Target: DUF2188 domain-containing protein

Target sequence: MQSEMIDVHSLREARALAAACANAEDASVWRWFSGLLESGKIRWCLSHDGWLVTVNHRHVATAASFDDAIRAAKAQSNFMPT

Starting minibinder sequence: PELVDFLIDSFVDFAERVISGKRRVSRRERRSLILALREFARKTGDEERRRAARAAAAGLEAL

The predicted pose of the binder on its target:
């Protein structure tokens, strides 16, 4: 992941970086999600029950918002070692 | 939420590949992409990302 260094070496970029550090879990969720997106192993659709997420042909999460559905899907996928 | 901003960046890149014909998706997948981009545009506090998400959704709609 590249840092936001170009036109935005400004207070805005410093705020964005601080927010990203404070939300390290969000960056981890995104990295996990984008790996599956690139490999074509994650699917989603919007239903009346919310966003349904499928990983490797298995339903892993449903939530009212896409970001919540993706967070839940990652949590389900990481539940193996516990 | 910051996750929505990361999702916008990823989905805009993915949408541009679909629009340019470098990636194929089903009609239902295209519709789901459009709906996701519109939700992201409503949630983001970043005006540039809002504009990018809406432009990508419009490009997918025009296919």
């Amino acid at each position: 992941m590249q840092s936001e260094m170009i036109d935005v070496h400004s207070l805005r970029e410093a705020r964005a970086l601080a927010a990203a550090c404070a939300n390290a879990e969000d960056a981890s969720v995104w990295r996990w999600f984008s790996g599956l997106l690139e490999s074509g192993k994650i699917r989603w659709c919007l239903s009346h029950d919310g966003w349904l997420v499928t990983v490797n042909h298995r339903h892993v999460a449903t939530a009212a918002s896409f970001d919540d559905a993706i967070r839940a899907a990652k949590a389900q996928s990481n539940f193996m070692p516990t | 939420p910051e996750l929505v901003d990361f999702l916008i960046d990823s989905f805009v890149d993915f949408a541009e590949r679909v629009i340019s014909g470098k990636r194929r998706v089903s009609r239902r997948e295209r519709r789901s992409l459009i709906l996701a981009l519109r939700e992201f545009a409503r949630k983001t506090g970043d005006e540039e990302r809002r504009r990018a998400a809406r432009a990508a959704a419009a490009g997918l709609e025009a296919l």

All structures and binding outcomes here are computed predictions, and none has been measured.

## Trial 1: p.Leu33Ile

When p.Leu33Ile is introduced, the predicted complex with the target is far tighter. The starting design has no reliable placement on the target, whereas this variant adopts a defined pose. Ile33, in the binder's second helix, makes no consistent target contact, so the contacts do not explain the gain. The β-branched side chain may act indirectly, through the way the helix packs. This variant becomes the template, the best design so far and the basis for further mutations.

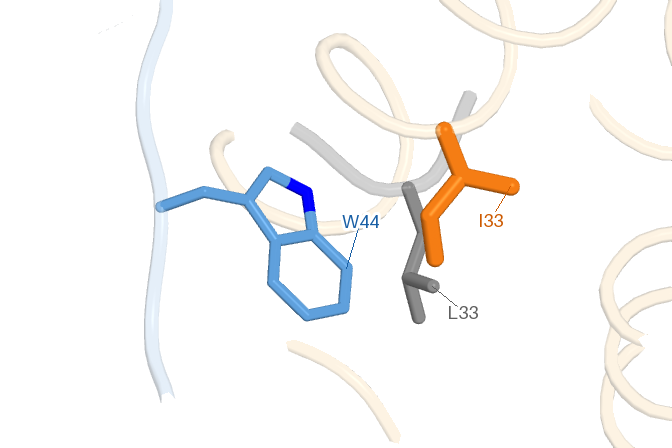
Close-up of p.Leu33Ile, with the old side chain in gray, the new one in orange and target Trp44 in blue. Here and below, any dashes link polar atoms that lie close in one sampled model; a bond that most other predictions lack is treated as absent in the text.

## Trial 2: p.Phe6Ile

p.Phe6Ile: a far worse predicted binder. In the template, Phe6 of the first helix lies against target Asp26, Ala27 and Trp30. With isoleucine there, the binder no longer settles into a definite position. A broad aromatic ring probably covers this helical surface, especially the tryptophan, in a way that a shorter, branched side chain cannot. The template keeps Phe6.

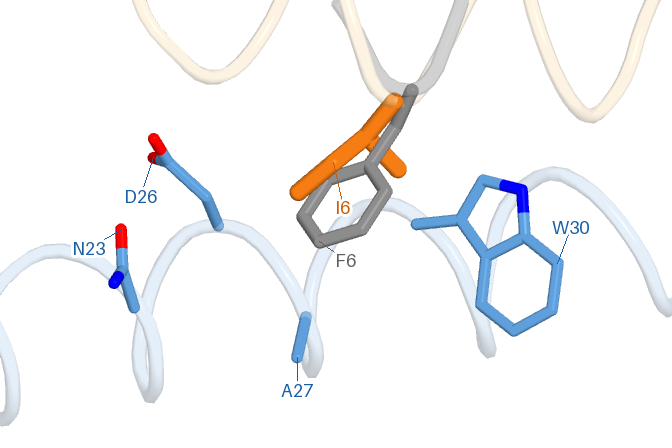
The p.Phe6Ile site with target Asn23, Asp26, Ala27 and Trp30.

## Trial 3: p.Glu39Lys

p.Glu39Lys leaves the binder's modelled hold on the target far looser than the template's. Glu39, in the second helix, hydrogen-bonds to target Trp51 and the backbone of Phe66, and rests against Ser65. It also sits near the like charge of target Asp67, which could make lysine look attractive, yet the variant has no dependable pose. Lysine's side chain cannot accept hydrogen bonds, and losing them likely costs more than relieving the repulsion gains. Glu39 stays.

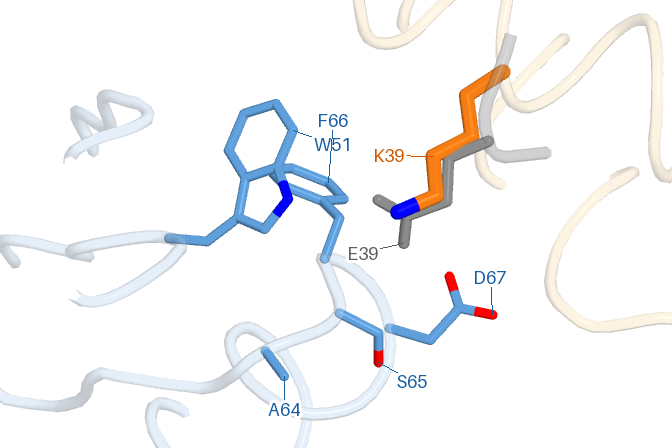
The p.Glu39Lys site with target Trp51, Ala64, Ser65, Phe66 and Asp67.

## Trial 4: p.Leu3Ala

With p.Leu3Ala, the computed complex is much weaker. Leu3, early in the first helix, touches target Asp26, Val29, Trp30, Asp67 and Arg71, and its backbone hydrogen-bonds to Asp26. The alanine variant cannot be placed with confidence. Alanine could in principle keep the backbone bond, so the loss points to the leucine side chain, which spans two helical segments of the target. The mutation is dropped.

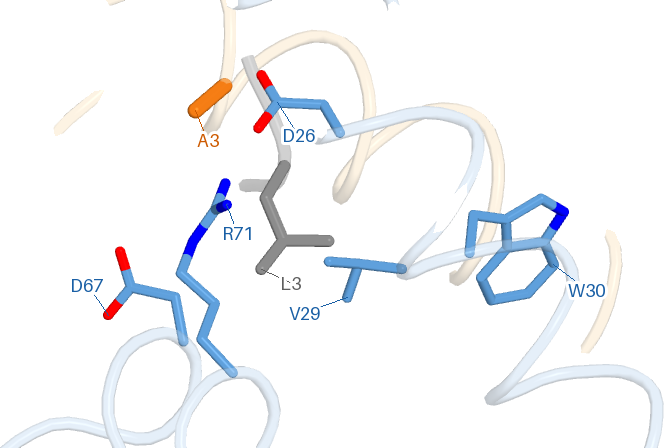
Close-up of p.Leu3Ala among target Asp26, Val29, Trp30, Asp67 and Arg71.

## Trial 5: p.Phe40Arg

p.Phe40Arg: a much worse binder in the prediction. Phe40, in the second helix, packs against target Phe66. Arginine might be expected to pair with the neighbouring target Asp67, but no well-defined complex emerges. Its long, charged side chain may be hard to accommodate beside the target's aromatic ring, where it would have to shed some of its surrounding water. The template is unchanged.

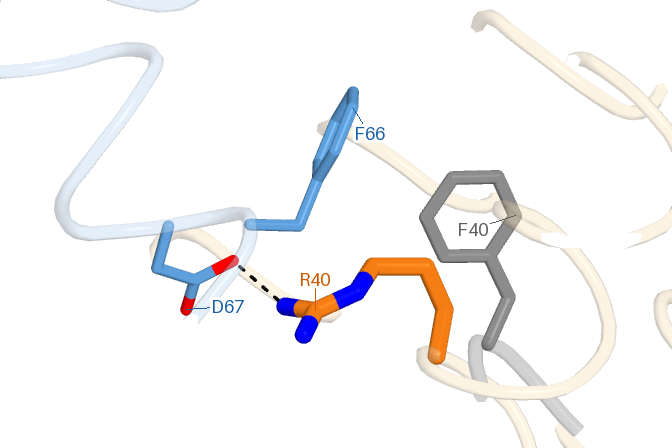
The p.Phe40Arg site beside target Phe66 and Asp67.

## Trial 6: p.Phe6Met/p.Leu7His

p.Phe6Met/p.Leu7His leaves the predicted grip on the target far looser. In the template's first helix, Phe6 covers target Asp26, Ala27 and Trp30, while Leu7 fits against target Phe33, Phe66 and Asp67. The double variant's position on the target is uncertain. Methionine gives up a flat ring, and histidine brings a polar group to a largely nonpolar patch. Either or both could be responsible, and neither is carried forward.

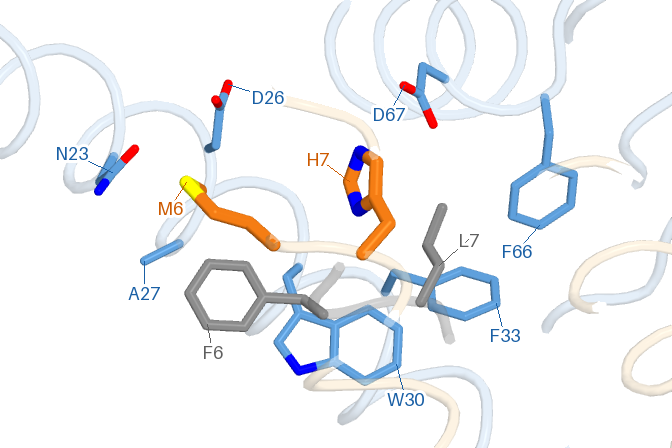
Close-up of p.Phe6Met/p.Leu7His with target Asn23, Asp26, Ala27, Trp30, Phe33, Phe66 and Asp67.

## Trial 7: p.Glu29Leu

When p.Glu29Leu is introduced, the modelled complex is far weaker. Glu29, in the second helix, forms a salt bridge with target Arg43. Leucine cannot, and lies against target Trp44 instead.

The binder still docks, but its contacts shift. Its Arg17 and Arg23 gain salt bridges with target Glu38, and its Ser32 gains a backbone hydrogen bond to target Trp44. Meanwhile, binder Val4, Ala36 and Glu39 lose their packing against target Asp67, Trp51 and Ser65, respectively. The bridge to Arg43 seems to help align the binder, and the new contacts apparently do not make up for those lost. Glu29 is retained.

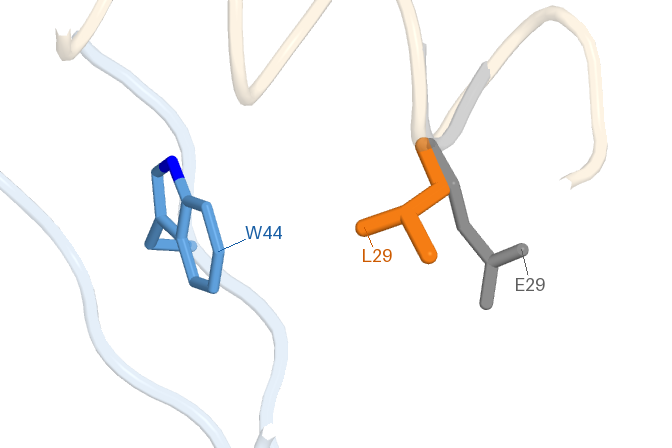
Close-up of p.Glu29Leu near target Trp44, with the old binder laid onto the new pose.

## Trial 8: p.Leu7Ile/p.Ser32Arg

p.Leu7Ile/p.Ser32Arg: a far poorer predicted binder. In the template, Leu7 of the first helix contacts target Phe33, Phe66 and Asp67, and Ser32 of the second hydrogen-bonds to target Trp44. The variant finds no reliable docking position. Isoleucine branches closer to the backbone and may fit the aromatic patch less well, while arginine may be too bulky for the place of serine. The trial cannot separate these effects, and both mutations are discarded.

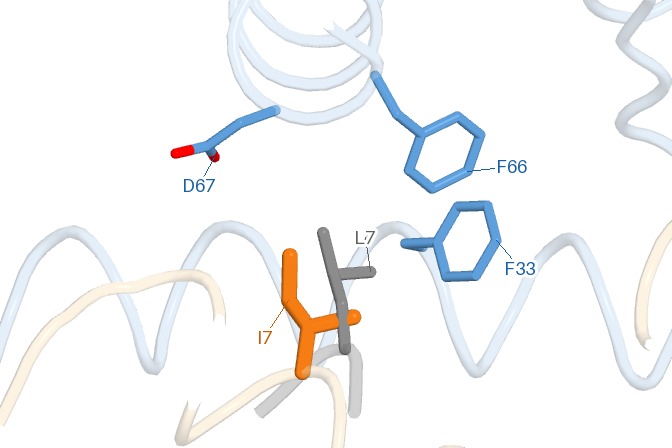
The p.Leu7Ile site with target Phe33, Phe66 and Asp67.

## Trial 9: p.Leu7Phe

p.Leu7Phe leaves the computed hold on the target much looser than the template's. Binder Leu7 nestles against target Phe33, Phe66 and Asp67, whereas the phenylalanine variant has no clear bound arrangement. Adding a ring to an aromatic patch is chemically plausible, but this larger, rigid side chain probably does not fit the available space. Hydrophobic character alone appears insufficient here. Leu7 stays.

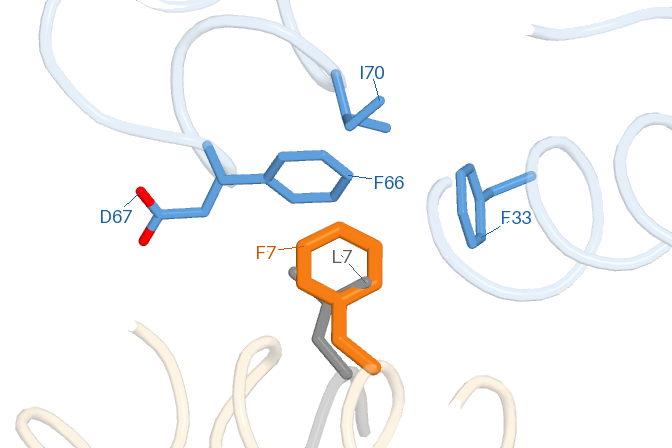
Close-up of p.Leu7Phe with target Phe33, Phe66, Asp67 and Ile70.

## Trial 10: p.Glu29Gln/p.Lys43Tyr

With p.Glu29Gln/p.Lys43Tyr, the complex is predicted to be far weaker. Both positions are in the second helix, where Glu29 pairs with target Arg43, and Lys43 forms a salt bridge with target Asp67 and a hydrogen bond to Ser65. The variant lacks a trustworthy pose. Both replacements are neutral, which plausibly removes an electrostatic anchor at each end of the helix's binding face, although the share due to each is unknown. The template keeps both charges.

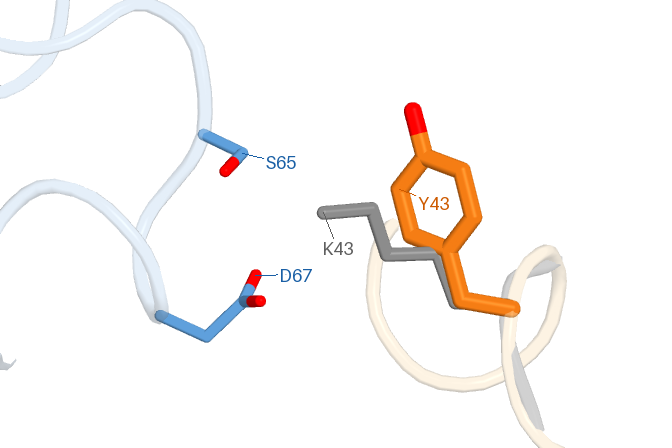
Close-up of p.Lys43Tyr near target Ser65 and Asp67, with the variant laid onto the earlier design's pose.

## Trial 11: p.Ala36Gln/p.Phe40Asp

p.Ala36Gln/p.Phe40Asp: a far worse binder as modelled. Ala36 and Phe40 lie a turn apart on the second helix, against target Trp51 and Phe66, respectively. Once both are replaced, the binder has no settled placement. Aspartate would put a negative charge near target Asp67, and glutamine would bring a polar amide to an aromatic surface. The loss cannot be assigned to either alone, and neither is kept.

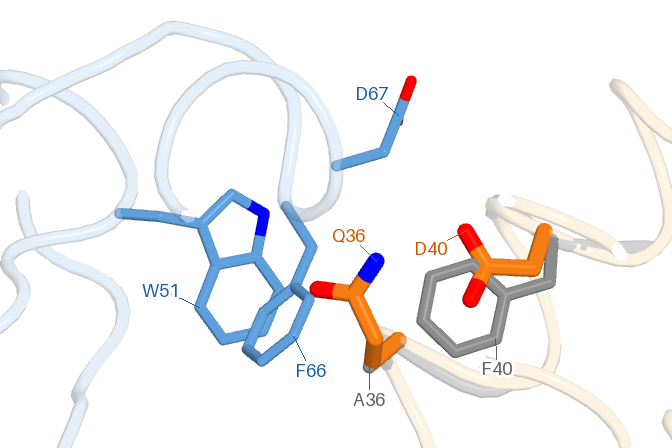
Close-up of p.Ala36Gln/p.Phe40Asp with target Trp51, Phe66 and Asp67, the variant laid onto the earlier design's pose.

## Trial 12: p.Ala36Leu

p.Ala36Leu leaves the predicted hold on the target about as it was. Alanine at this second-helix position touches only target Trp51, while leucine reaches Trp44 and Phe66 as well. There is evidently room for a larger nonpolar side chain, but the contacts do not explain why the extra packing brings no clear benefit. The template keeps Ala36.

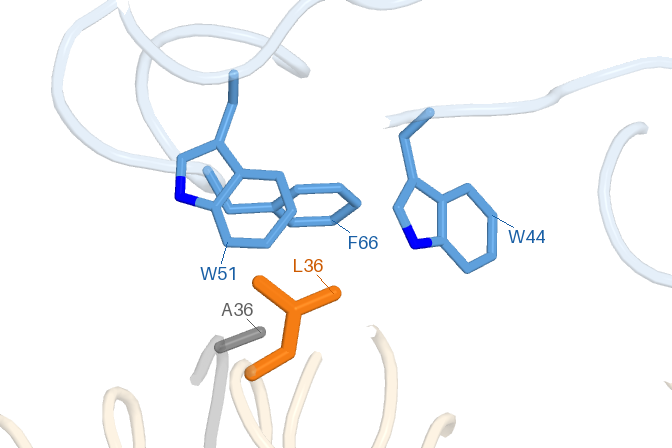
The p.Ala36Leu site among target Trp44, Trp51 and Phe66.

## Trial 13: p.Leu7Arg

When p.Leu7Arg is introduced, the computed complex is far weaker. The template packs Leu7 against target Phe33, Phe66 and Asp67, but with arginine no convincing pose remains. Burying a charge beside the two phenylalanines probably costs more than any pairing with Asp67 could return. Together with p.Leu7Phe, this suggests that the site selects for both shape and nonpolar character. Leu7 is again retained.

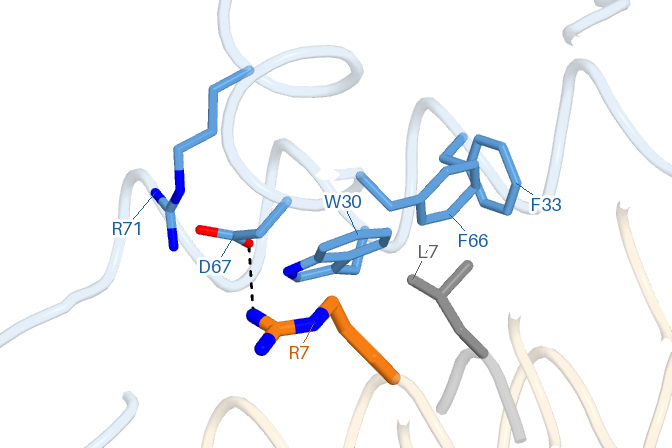
Close-up of p.Leu7Arg with target Trp30, Phe33, Phe66, Asp67 and Arg71.

## Trial 14: p.Phe40Gln

p.Phe40Gln: a better predicted binder. Gln40 preserves the second helix's contact with target Phe66, and also packs against and hydrogen-bonds to target Asp67. A neutral amide seems to suit this border between aromatic and acidic surface, offering a hydrogen bond that phenylalanine cannot, without the charge of arginine or aspartate.

The first helix gains contacts too, which may contribute. Binder Ser10 hydrogen-bonds to target Ser34, binder Phe14 meets target Leu37, and binder Arg17 forms a salt bridge with target Glu38. This variant, carrying Ile33 and Gln40, becomes the template.

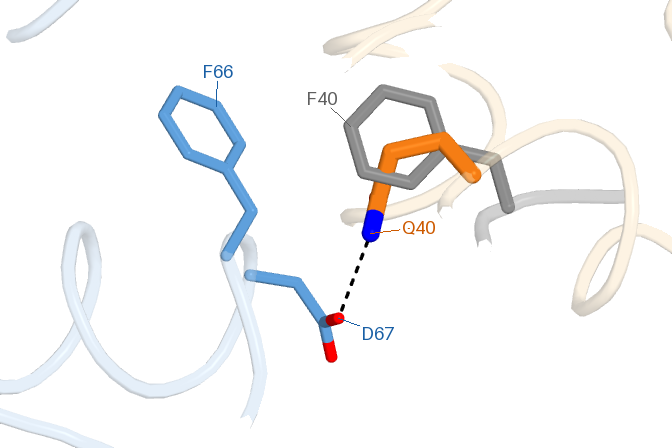
The p.Phe40Gln site beside target Phe66 and Asp67.

## Trial 15: p.Arg23Ile

p.Arg23Ile leaves the modelled grip looser than that of the new template. Arg23, in the loop between the binder's first two helices, hydrogen-bonds to the backbone of target Leu37 and Glu38 and forms a salt bridge with Glu38. Ile23 makes no lasting target contact. The end of this target helix offers carbonyl groups and a negative charge, which likely favor a long, positive hydrogen-bond donor over a short hydrocarbon. Arg23 stays.

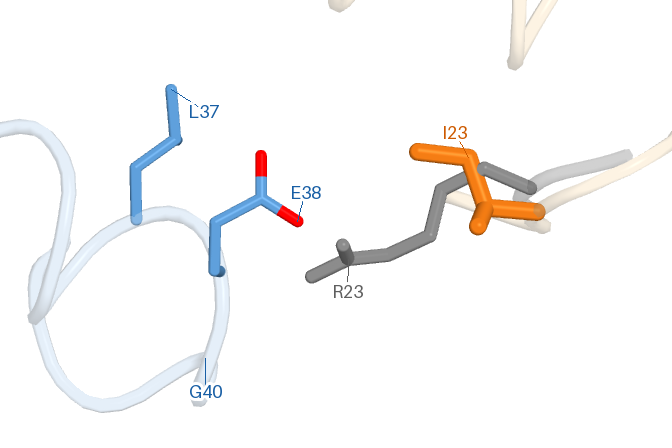
Close-up of p.Arg23Ile with target Leu37, Glu38 and Gly40.

## Trial 16: p.Glu2Asn/p.Phe11Leu

With p.Glu2Asn/p.Phe11Leu, the predicted complex is tighter. Glu2, in the binder's N-terminal loop, only grazes target Asn23 and Asp26, and Asn2 just brushes Asp26. In the first helix, Leu11 contacts the same target residues as Phe11 does in the template: Phe33, Trp44 and Phe66. Nearby, binder Leu7 now reaches target Ile70, and binder Ser10 rests against target Phe33.

The smaller leucine may let the helix sit more snugly, and asparagine may ease repulsion from target Asp26. Neither mutation is tested alone, so the gain belongs to the pair, and both are kept.

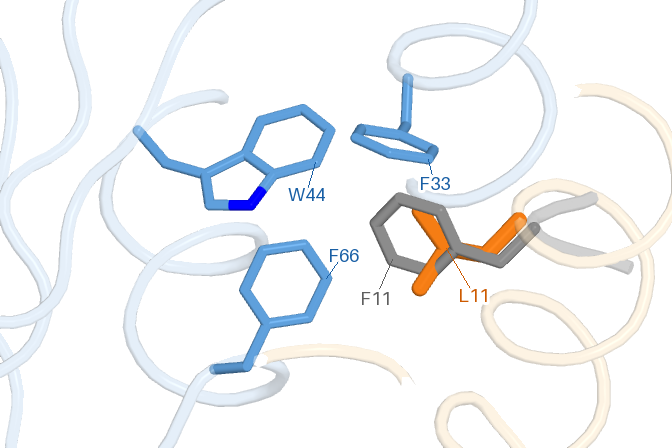
The p.Phe11Leu site with target Phe33, Trp44 and Phe66.

## Overall best design

The best design in the series is the trial 16 variant, which carries p.Glu2Asn/p.Phe11Leu/p.Leu33Ile/p.Phe40Gln relative to the start. It is predicted to bind far better than the starting design, with a confidently modelled interface.

Final sequence: PNLVDFLIDSLVDFAERVISGKRRVSRRERRSIILALREQARKTGDEERRRAARAAAAGLEAL

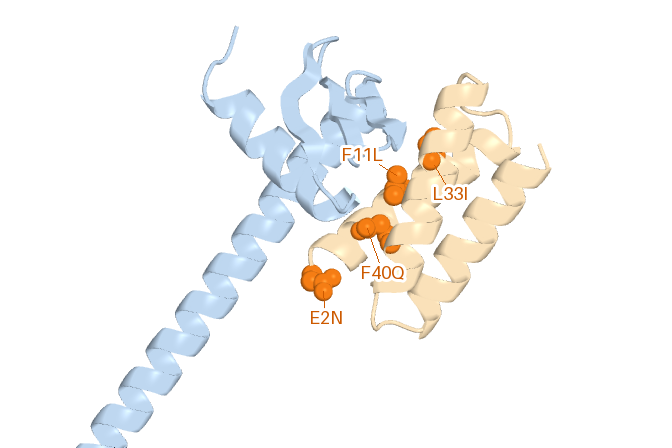
The whole final complex, with the target in pale blue, the binder in pale orange and the side chains that differ from the start as orange spheres.

## What this target wants from a binder

The predictions favor two helices covering the target's aromatic surface of Trp30, Phe33, Trp44, Trp51 and Phe66. On the binder's first helix, they favor leucine at position 3, a phenylalanine ring at 6 and leucine at 7. Leu11 is favored in combination with Asn2. On the second helix, isoleucine is strongly preferred to leucine at 33. It touches target Trp44 in the final design, though the reason for its advantage is unclear. Position 36 accepts alanine or leucine, and position 40 does best with neutral, hydrogen-bonding glutamine.

Around this core, the predictions favor specific polar partners: binder Glu29 for target Arg43, binder Glu39 for target Trp51 and the Phe66 backbone, and binder Arg23 for the backbone of target Leu37 and Glu38. Binder Ser32 and Lys43 bond to target Trp44 and to Ser65 and Asp67, respectively, but neither is mutated alone, so their individual importance is less certain.

The changes to avoid, on these predictions, are trimming Leu3, replacing Phe6 with a branched aliphatic residue, putting a bulky ring or a charge at 7, placing a charge at 40 (shown alone only for arginine), and making Arg23 or Glu29 hydrophobic. The negative charge of target Asp67 is a poor guide by itself, since new positive residues at binder positions 7, 39 and 40 each greatly weaken predicted binding.